Student: The target is RNA polymerase sigma-70 factor from Hymenobacter.

Target sequence: MPFAISSSDHHYLQALALSDEAAFDALFTRHYSGMVRYAKSLLPYPSDAAEDVTADVFCTLWTGRAHLAVQGSLASYLYTAVKHRVYDRLRQQRRTPLRFDEDEASALQPEFSYLEPDHLLSFQELNQQVLHLIDKLPDRTRTVFQLHREGNLTYEEIATLLAISINSVKTHMFRALRFLKSALHVSGVL

Starting minibinder: SPPEILLDLVIHLIGATQKALAQLKESMEEHADSGDEELEEAFAENLEKMREKIAELRDEAQTSSGDPDLIAEIMARLDALEAAVNS

Predicted structure:
Amino acid sequence: MPFAISSSDHHYLQALALSDEAAFDALFTRHYSGMVRYAKSLLPYPSDAAEDVTADVFCTLWTGRAHLAVQGSLASYLYTAVKHRVYDRLRQQRRTPLRFDEDEASALQPEFSYLEPDHLLSFQELNQQVLHLIDKLPDRTRTVFQLHREGNLTYEEIATLLAISINSVKTHMFRALRFLKSALHVSGVL
Amino acid sequence: SPPEILLDLVIHLIGATQKALAQLKESMEEHADSGDEELEEAFAENLEKMREKIAELRDEAQTSSGDPDLIAEIMARLDALEAAVNS
Repeated sequence: MPFAISSSDHHYLQALALSDEAAFDALFTRHYSGMVRYAKSLLPYPSDAAEDVTADVFCTLWTGRAHLAVQGSLASYLYTAVKHRVYDRLRQQRRTPLRFDEDEASALQPEFSYLEPDHLLSFQELNQQVLHLIDKLPDRTRTVFQLHREGNLTYEEIATLLAISINSVKTHMFRALRFLKSALHVSGVL
Repeated sequence: SPPEILLDLVIHLIGATQKALAQLKESMEEHADSGDEELEEAFAENLEKMREKIAELRDEAQTSSGDPDLIAEIMARLDALEAAVNS
């Protein structure tokens, strides 16, 4: 059995090769937001470069659809493409004095607050609190958690993407789940 | 819908390329007298990448099954962008 290639991945790759625009739209809808978030995690300052890179990945996927050489899962292919394009952009920035919008780089440093307790929350307020708590995770732990949850990458794929051991991925996932469970317990039950 | 997403991505990337070109041209003007050969090579590499991107976007728009009026507008914008890259 191919590593991490699912039957749905085979379907999408085959459909893309036949210029199936509905398959492309489904992949875009499924992965776009998570890929933008991952791209943002790699950029040193807030900018619109994450959306640009992600759009470029999808446009390139469509343009090259007949000759895709996917070694692992389709998700892994997409996230690896995002990483490479961000790194190319950062390398270009160091070599070429292009002016990025440094005014966005003056964004506030996040202040970590373990938890703000609320007695009872509506469903919408709880969802916003969960998203806020994810943002309070340490950077690498948050990235690993989001790659798994939003990107549907396996621990092995995350380990390859981030160039860390699979045991490190497991540790980050465990820490993320423990933190979120603890924070939600304090806010939702007393 | 399928054609709308592809053309929306093309439109987005035209805008991103226009912004990058404006930034590149400003930097090229600031360093016009530098004599820095490595920097001049980096400028040339960026322009070539933009030409390649324009060609890719043009091909995608030309083969799109989307709104013909929108495709025509996209093609006109790509023509203007290519002229700006080459000036």

All structures and binding effects here are predicted, not measured.

What's the verdict on L24Y in the binder?

Tutor: Unfavourable, with weaker predicted binding. Leu24, in helix 1, rests against target Leu98, whereas the tyrosine mutant cannot be placed reliably. The larger ring probably fits that spot poorly. The starting design remains our template.

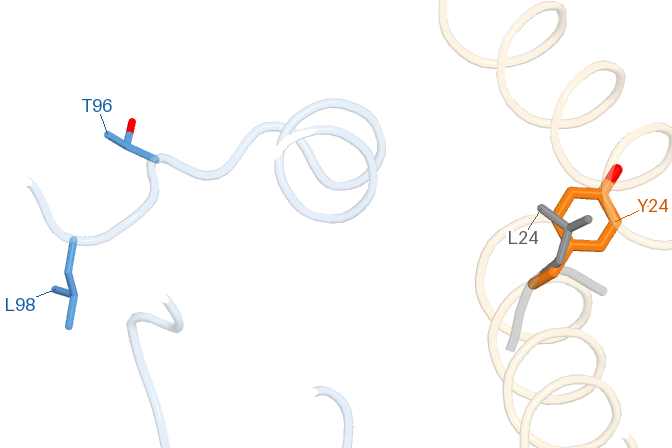
L24Y near target Thr96 and Leu98, with the old side chain gray, the new one orange and target residues blue. Each close-up shows one of several predicted models, with close polar atoms joined by dashes; the discussion ignores those that don't recur across predictions.

Student: Is binding better after E4T, or not?

Tutor: Far better, as modelled. Binder loop residue Glu4 has no stable contact, while threonine grazes target Glu21. Removing a negative charge near that glutamate may ease repulsion. Binder Leu9 and Glu60 gain contact with target Cys59, and binder Thr63 replaces Glu60 in hydrogen-bonding to target Trp62, though binder His12 leaves target Ala55. This mutant becomes the template.

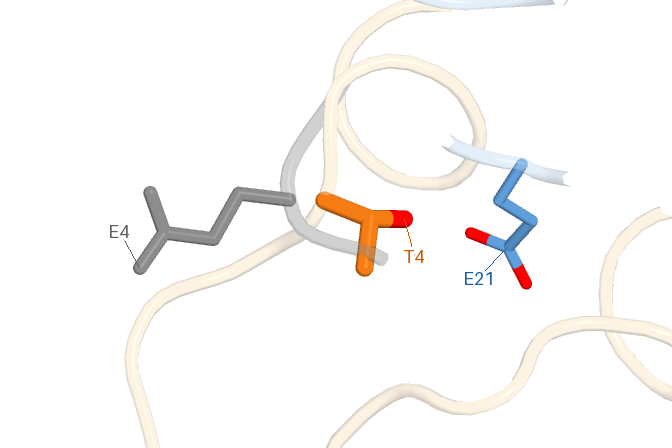
E4T beside target Glu21.

Student: How's binding affected by T63Y?

Tutor: Negatively, in the prediction. Binder Thr63, in helix 2, hydrogen-bonds to target Trp62; tyrosine finds no lasting partner, perhaps because its hydroxyl reaches too far. The binder's Ser65 backbone also loses its hydrogen bond to target Glu21.

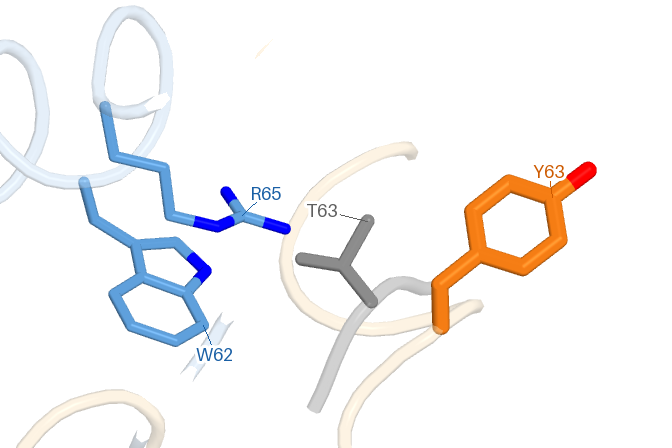
T63Y with target Trp62 and Arg65.

Student: Does K19I make a better or a worse binder?

Tutor: A far worse one, by prediction. Lys19, in helix 1, forms a salt bridge with target Asp48. Isoleucine cannot pair with that charge, and no dependable binding arrangement emerges, suggesting the bridge is an anchor.

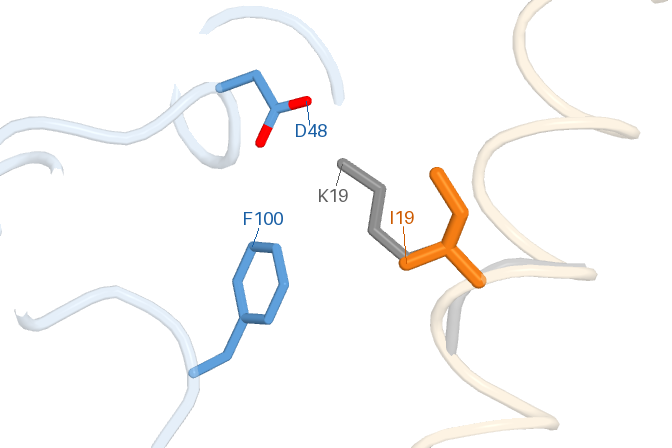
K19I laid onto the template's pose, with target Asp48 and Phe100.

Student: What verdict would you give D8Q?

Tutor: Favourable; computed binding goes up. Asp8, in helix 1, makes no consistent contact, and glutamine only brushes target Phe112. That explains little, though shedding negative charge may suit this acidic target surface. The template now carries E4T and D8Q.

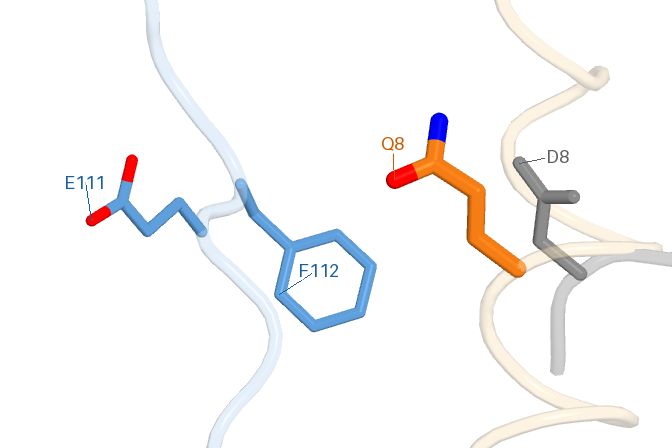
D8Q with target Glu111 and Phe112.

Student: What's the verdict on T4H, A42T and E56L together?

Tutor: Unfavourable, with weaker binding expected. Binder His4 hydrogen-bonds to target Glu21, which threonine only grazes. In helix 2, Thr42 keeps alanine's contact with target Arg95, adds a hydrogen bond to it and reaches target Thr96. But binder Leu56 loses glutamate's hydrogen bond to target Thr60 and most of its contact with target Thr63. Binder Thr63 also loses its bond to target Trp62. The losses may outweigh the gains, but no single substitution can be blamed.

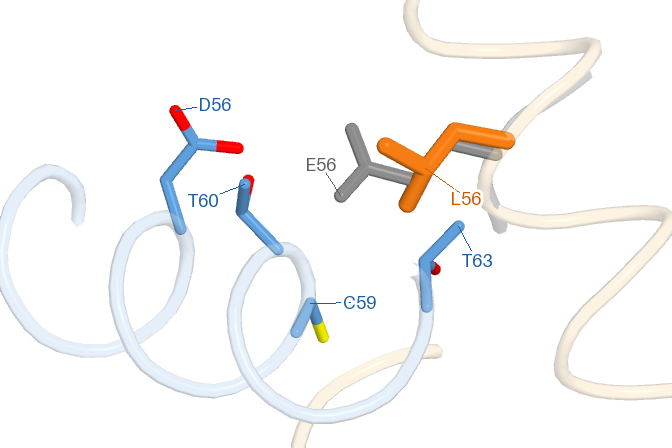
E56L with target Asp56, Cys59, Thr60 and Thr63.

Student: Is binding better after L9Y, or not?

Tutor: It's predicted to be far worse. Leu9, in helix 1, nestles among target Phe24, Phe28, Ala55 and Cys59. With tyrosine, the binder's placement becomes uncertain. This hydrophobic pocket probably cannot accommodate a larger ring with a polar tip.

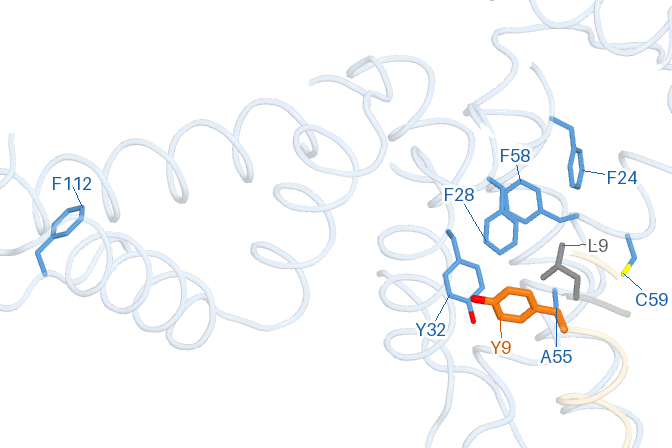
L9Y among target Phe24, Phe28, Ala55 and Cys59.

Student: How's binding affected by S27V, H31I and T63N?

Tutor: Very negatively, as computed. In the template, helix 1 residues Ser27 and His31 engage target Pro97, by a backbone hydrogen bond and packing respectively, and binder Thr63 bonds to target Trp62. The mutant sits differently: Val27 meets target Val130 and Arg149, Ile31 meets target Lys181, and Asn63 has no regular partner. The substitutions' separate effects are unresolved.

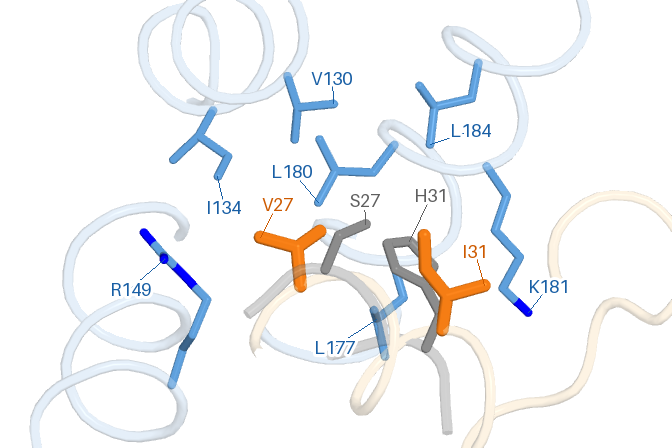
S27V and H31I, with the old binder laid onto the new pose, near target Val130, Arg149 and Lys181.

Student: Do L6I, L9P and E45Y make a better or a worse binder?

Tutor: A much worse binder is predicted, with no clear docking position. In the template, helix 1's Leu6 lies against target Phe24 and Trp62, Leu9 fills its pocket, and helix 2's Glu45 pairs with target Arg95. Proline may disrupt helix 1, but all three substitutions could contribute.

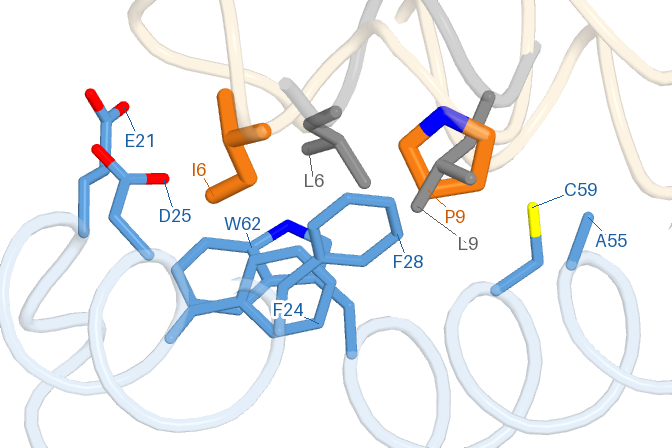
L9P and L6I with target Phe24, Phe28 and Trp62.

Student: What verdict would you give Q8W, V10E and E26Q?

Tutor: Unfavourable; modelled binding drops sharply, and no convincing complex forms. All three lie in helix 1: Gln8 skims target Phe112, Glu26 skims target Arg99, and Val10 has no steady contact. Those contacts don't explain the drop; a charge at position 10 might disturb the binder's own fold.

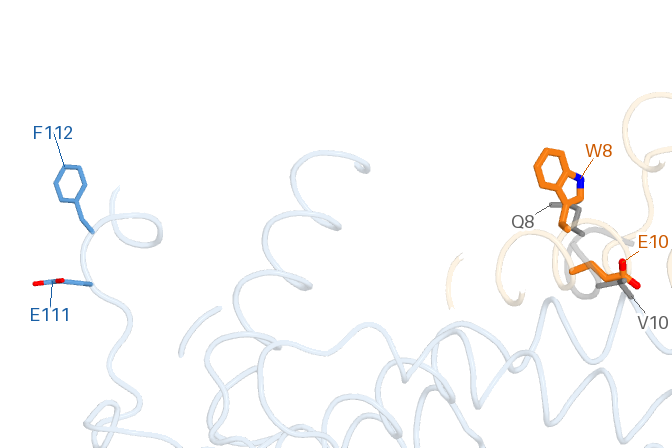
Q8W and V10E with target Glu111 and Phe112.

Student: What's the verdict on H31M?

Tutor: Unfavourable, with far weaker predicted binding. Binder His31 leans on Pro97 in a target loop, while methionine holds no contact. A flat ring may suit proline better than a flexible chain does.

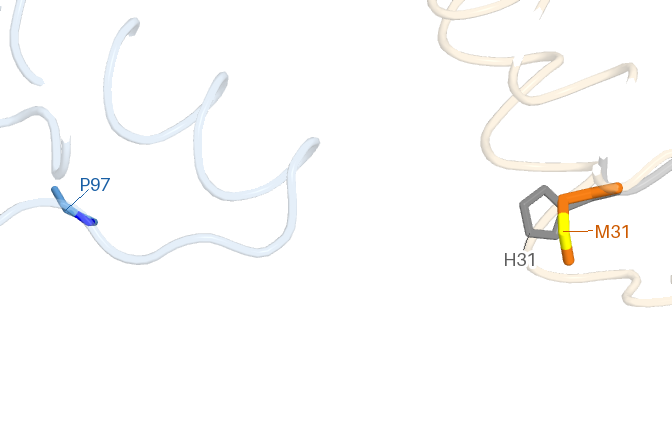
H31M beside target Pro97.

Student: Is binding better after T4P, S27A and E56M, or not?

Tutor: Better, yes, in the prediction. Binder Pro4, like threonine, just reaches target Glu21. Binder Ala27 gives up serine's bond to the target's Pro97 backbone, and binder Asn46 loses its bond to target Thr96. Binder Met56 lies against target Cys59 and Thr63, dropping glutamate's bond to target Thr60 but also its like charge near target Asp56. That trade may help, although the earlier Leu56 mutant also removes the charge and fares worse, and neither isolates this position. All three join the template.

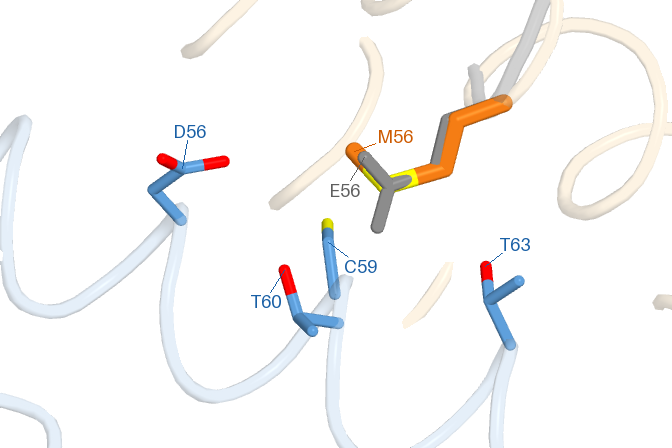
E56M with target Asp56, Cys59, Thr60 and Thr63.

Student: How's binding affected by A27S?

Tutor: It isn't, really, as modelled. Binder Ala27 lightly touches target Pro97 and Leu98. Serine restores the bond to Pro97's backbone, while binder Asn46 slips off target Gln92. The preceding gain therefore probably comes from T4P, E56M or both. The template keeps Ala27.

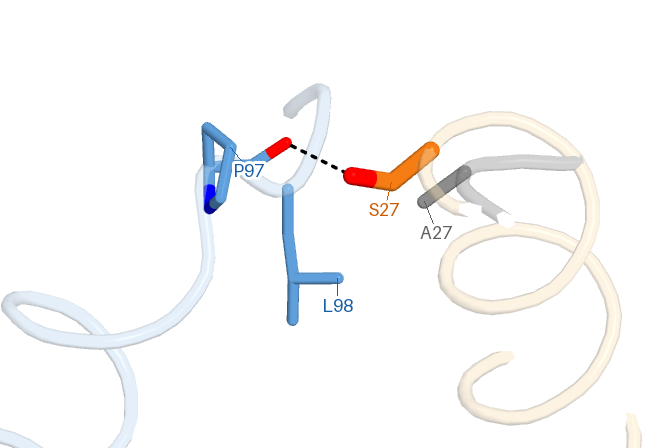
A27S with target Pro97 and Leu98.

Student: Does K49Q make a better or a worse binder?

Tutor: Neither; predicted binding stays comparable. Lys49, in helix 2, grazes target Gln92. Glutamine hydrogen-bonds to it, but binder Asn46 loses its packing there, so the effects may cancel. Lys49 stays.

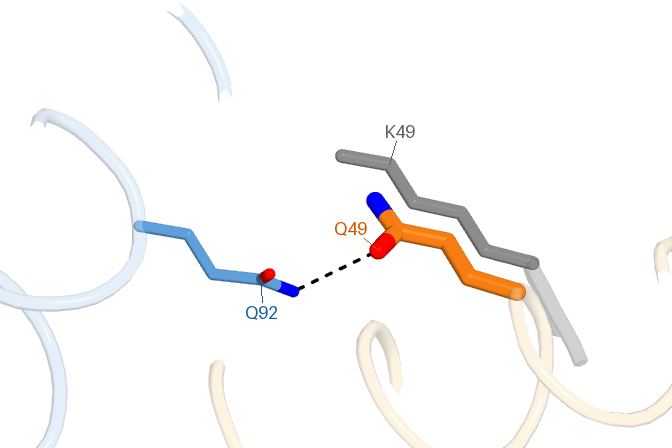
K49Q beside target Gln92.

Student: What verdict would you give I5M, L13F and A27V?

Tutor: Unfavourable; expected binding falls steeply, and the mutant has no reliable placement. Along the template's helix 1, Ile5 contacts target Asp25 and Phe28, Leu13 fits against target Ala55, Asp56 and Cys59, and Ala27 brushes the target loop. Phenylalanine may crowd the target helix, but its effect isn't separated from the others.

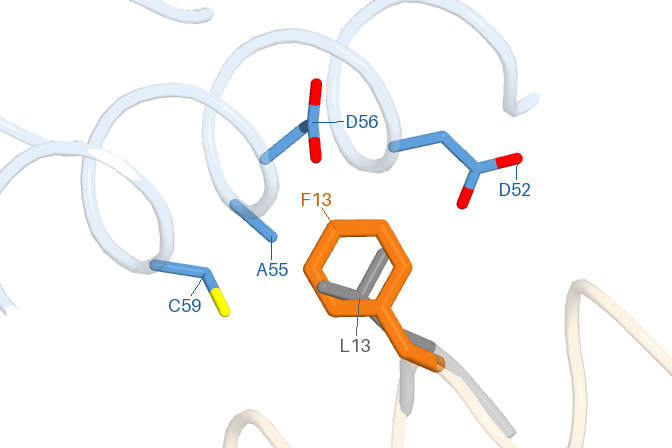
L13F with target Asp52, Ala55, Asp56 and Cys59.

Student: What's the verdict on L9Y, E41I and F43T?

Tutor: Unfavourable, with much weaker computed binding and no trustworthy complex. Besides pocket residue Leu9, the binder loses two helix 2 residues: Glu41, which skims target Arg95, and Phe43, which rests on target Thr96. L9Y alone is already very damaging, so this says little about the other two.

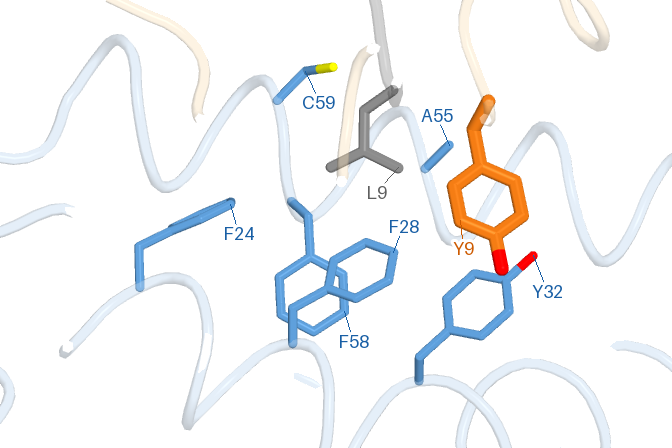
L9Y with target Phe24, Phe28, Tyr32 and Phe58.

Student: Is binding better after H12R, or not?

Tutor: Not better; essentially unchanged in the prediction. His12, in helix 1, hydrogen-bonds to target Asp52. Arginine forms a salt bridge there and touches target Glu51, so either side chain seems to serve. The template keeps His12.

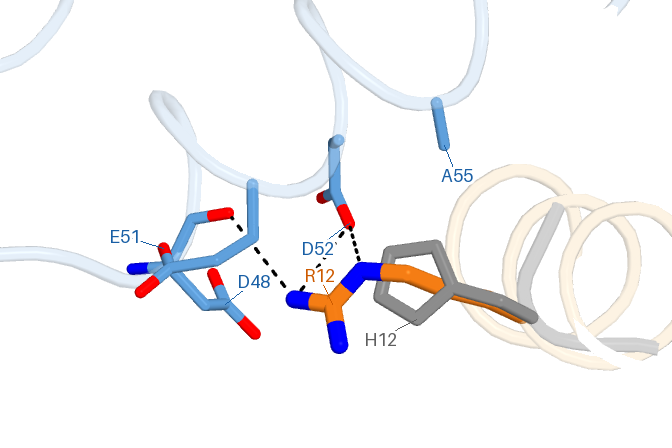
H12R with target Asp48, Glu51, Asp52 and Ala55.

Student: Which design is best overall?

Tutor: The one carrying E4P, D8Q, S27A and E56M relative to the start. It has a confidently modelled interface and is predicted to bind far better than the starting design.

Final sequence: SPPPILLQLVIHLIGATQKALAQLKEAMEEHADSGDEELEEAFAENLEKMREKIAMLRDEAQTSSGDPDLIAEIMARLDALEAAVNS

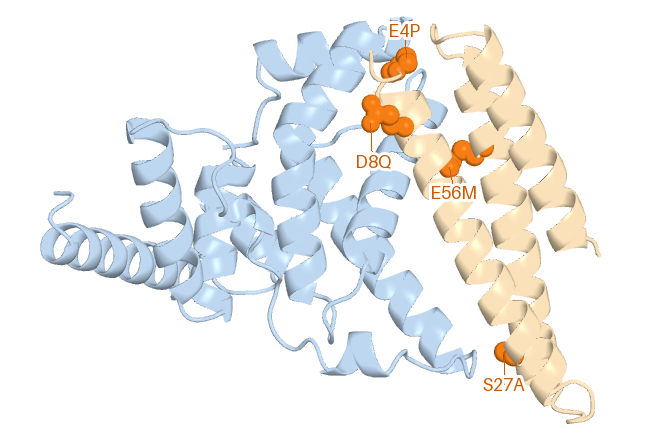
The final complex, with the target pale blue, the binder pale orange and side chains that differ from the start as orange spheres.

Student: What does this target want from a binder?

Tutor: The predictions favour aliphatic side chains at binder Ile5, Leu6, Leu9 and Leu13, covering the patch around target Phe24, Phe28 and Cys59. Around it, they favour complementary partners: binder Lys19, Lys53 and Glu45 for target Asp48, Asp56 and Arg95 respectively, histidine or arginine at binder position 12 for target Asp52, and the small hydroxyl-bearing binder Thr63 for target Trp62. Binder His31, Leu39 and Phe43 supply rings and nonpolar surface for the target's Thr96–Pro97 loop.

The best design is uncharged at binder positions 4, 8 and 56, near acidic target residues. Extra hydrogen bonds at positions 27 and 49 bring no predicted gain. The predictions argue against tyrosine at binder positions 9, 24 or 63, against removing Lys19's charge, and against trading His31's ring for methionine.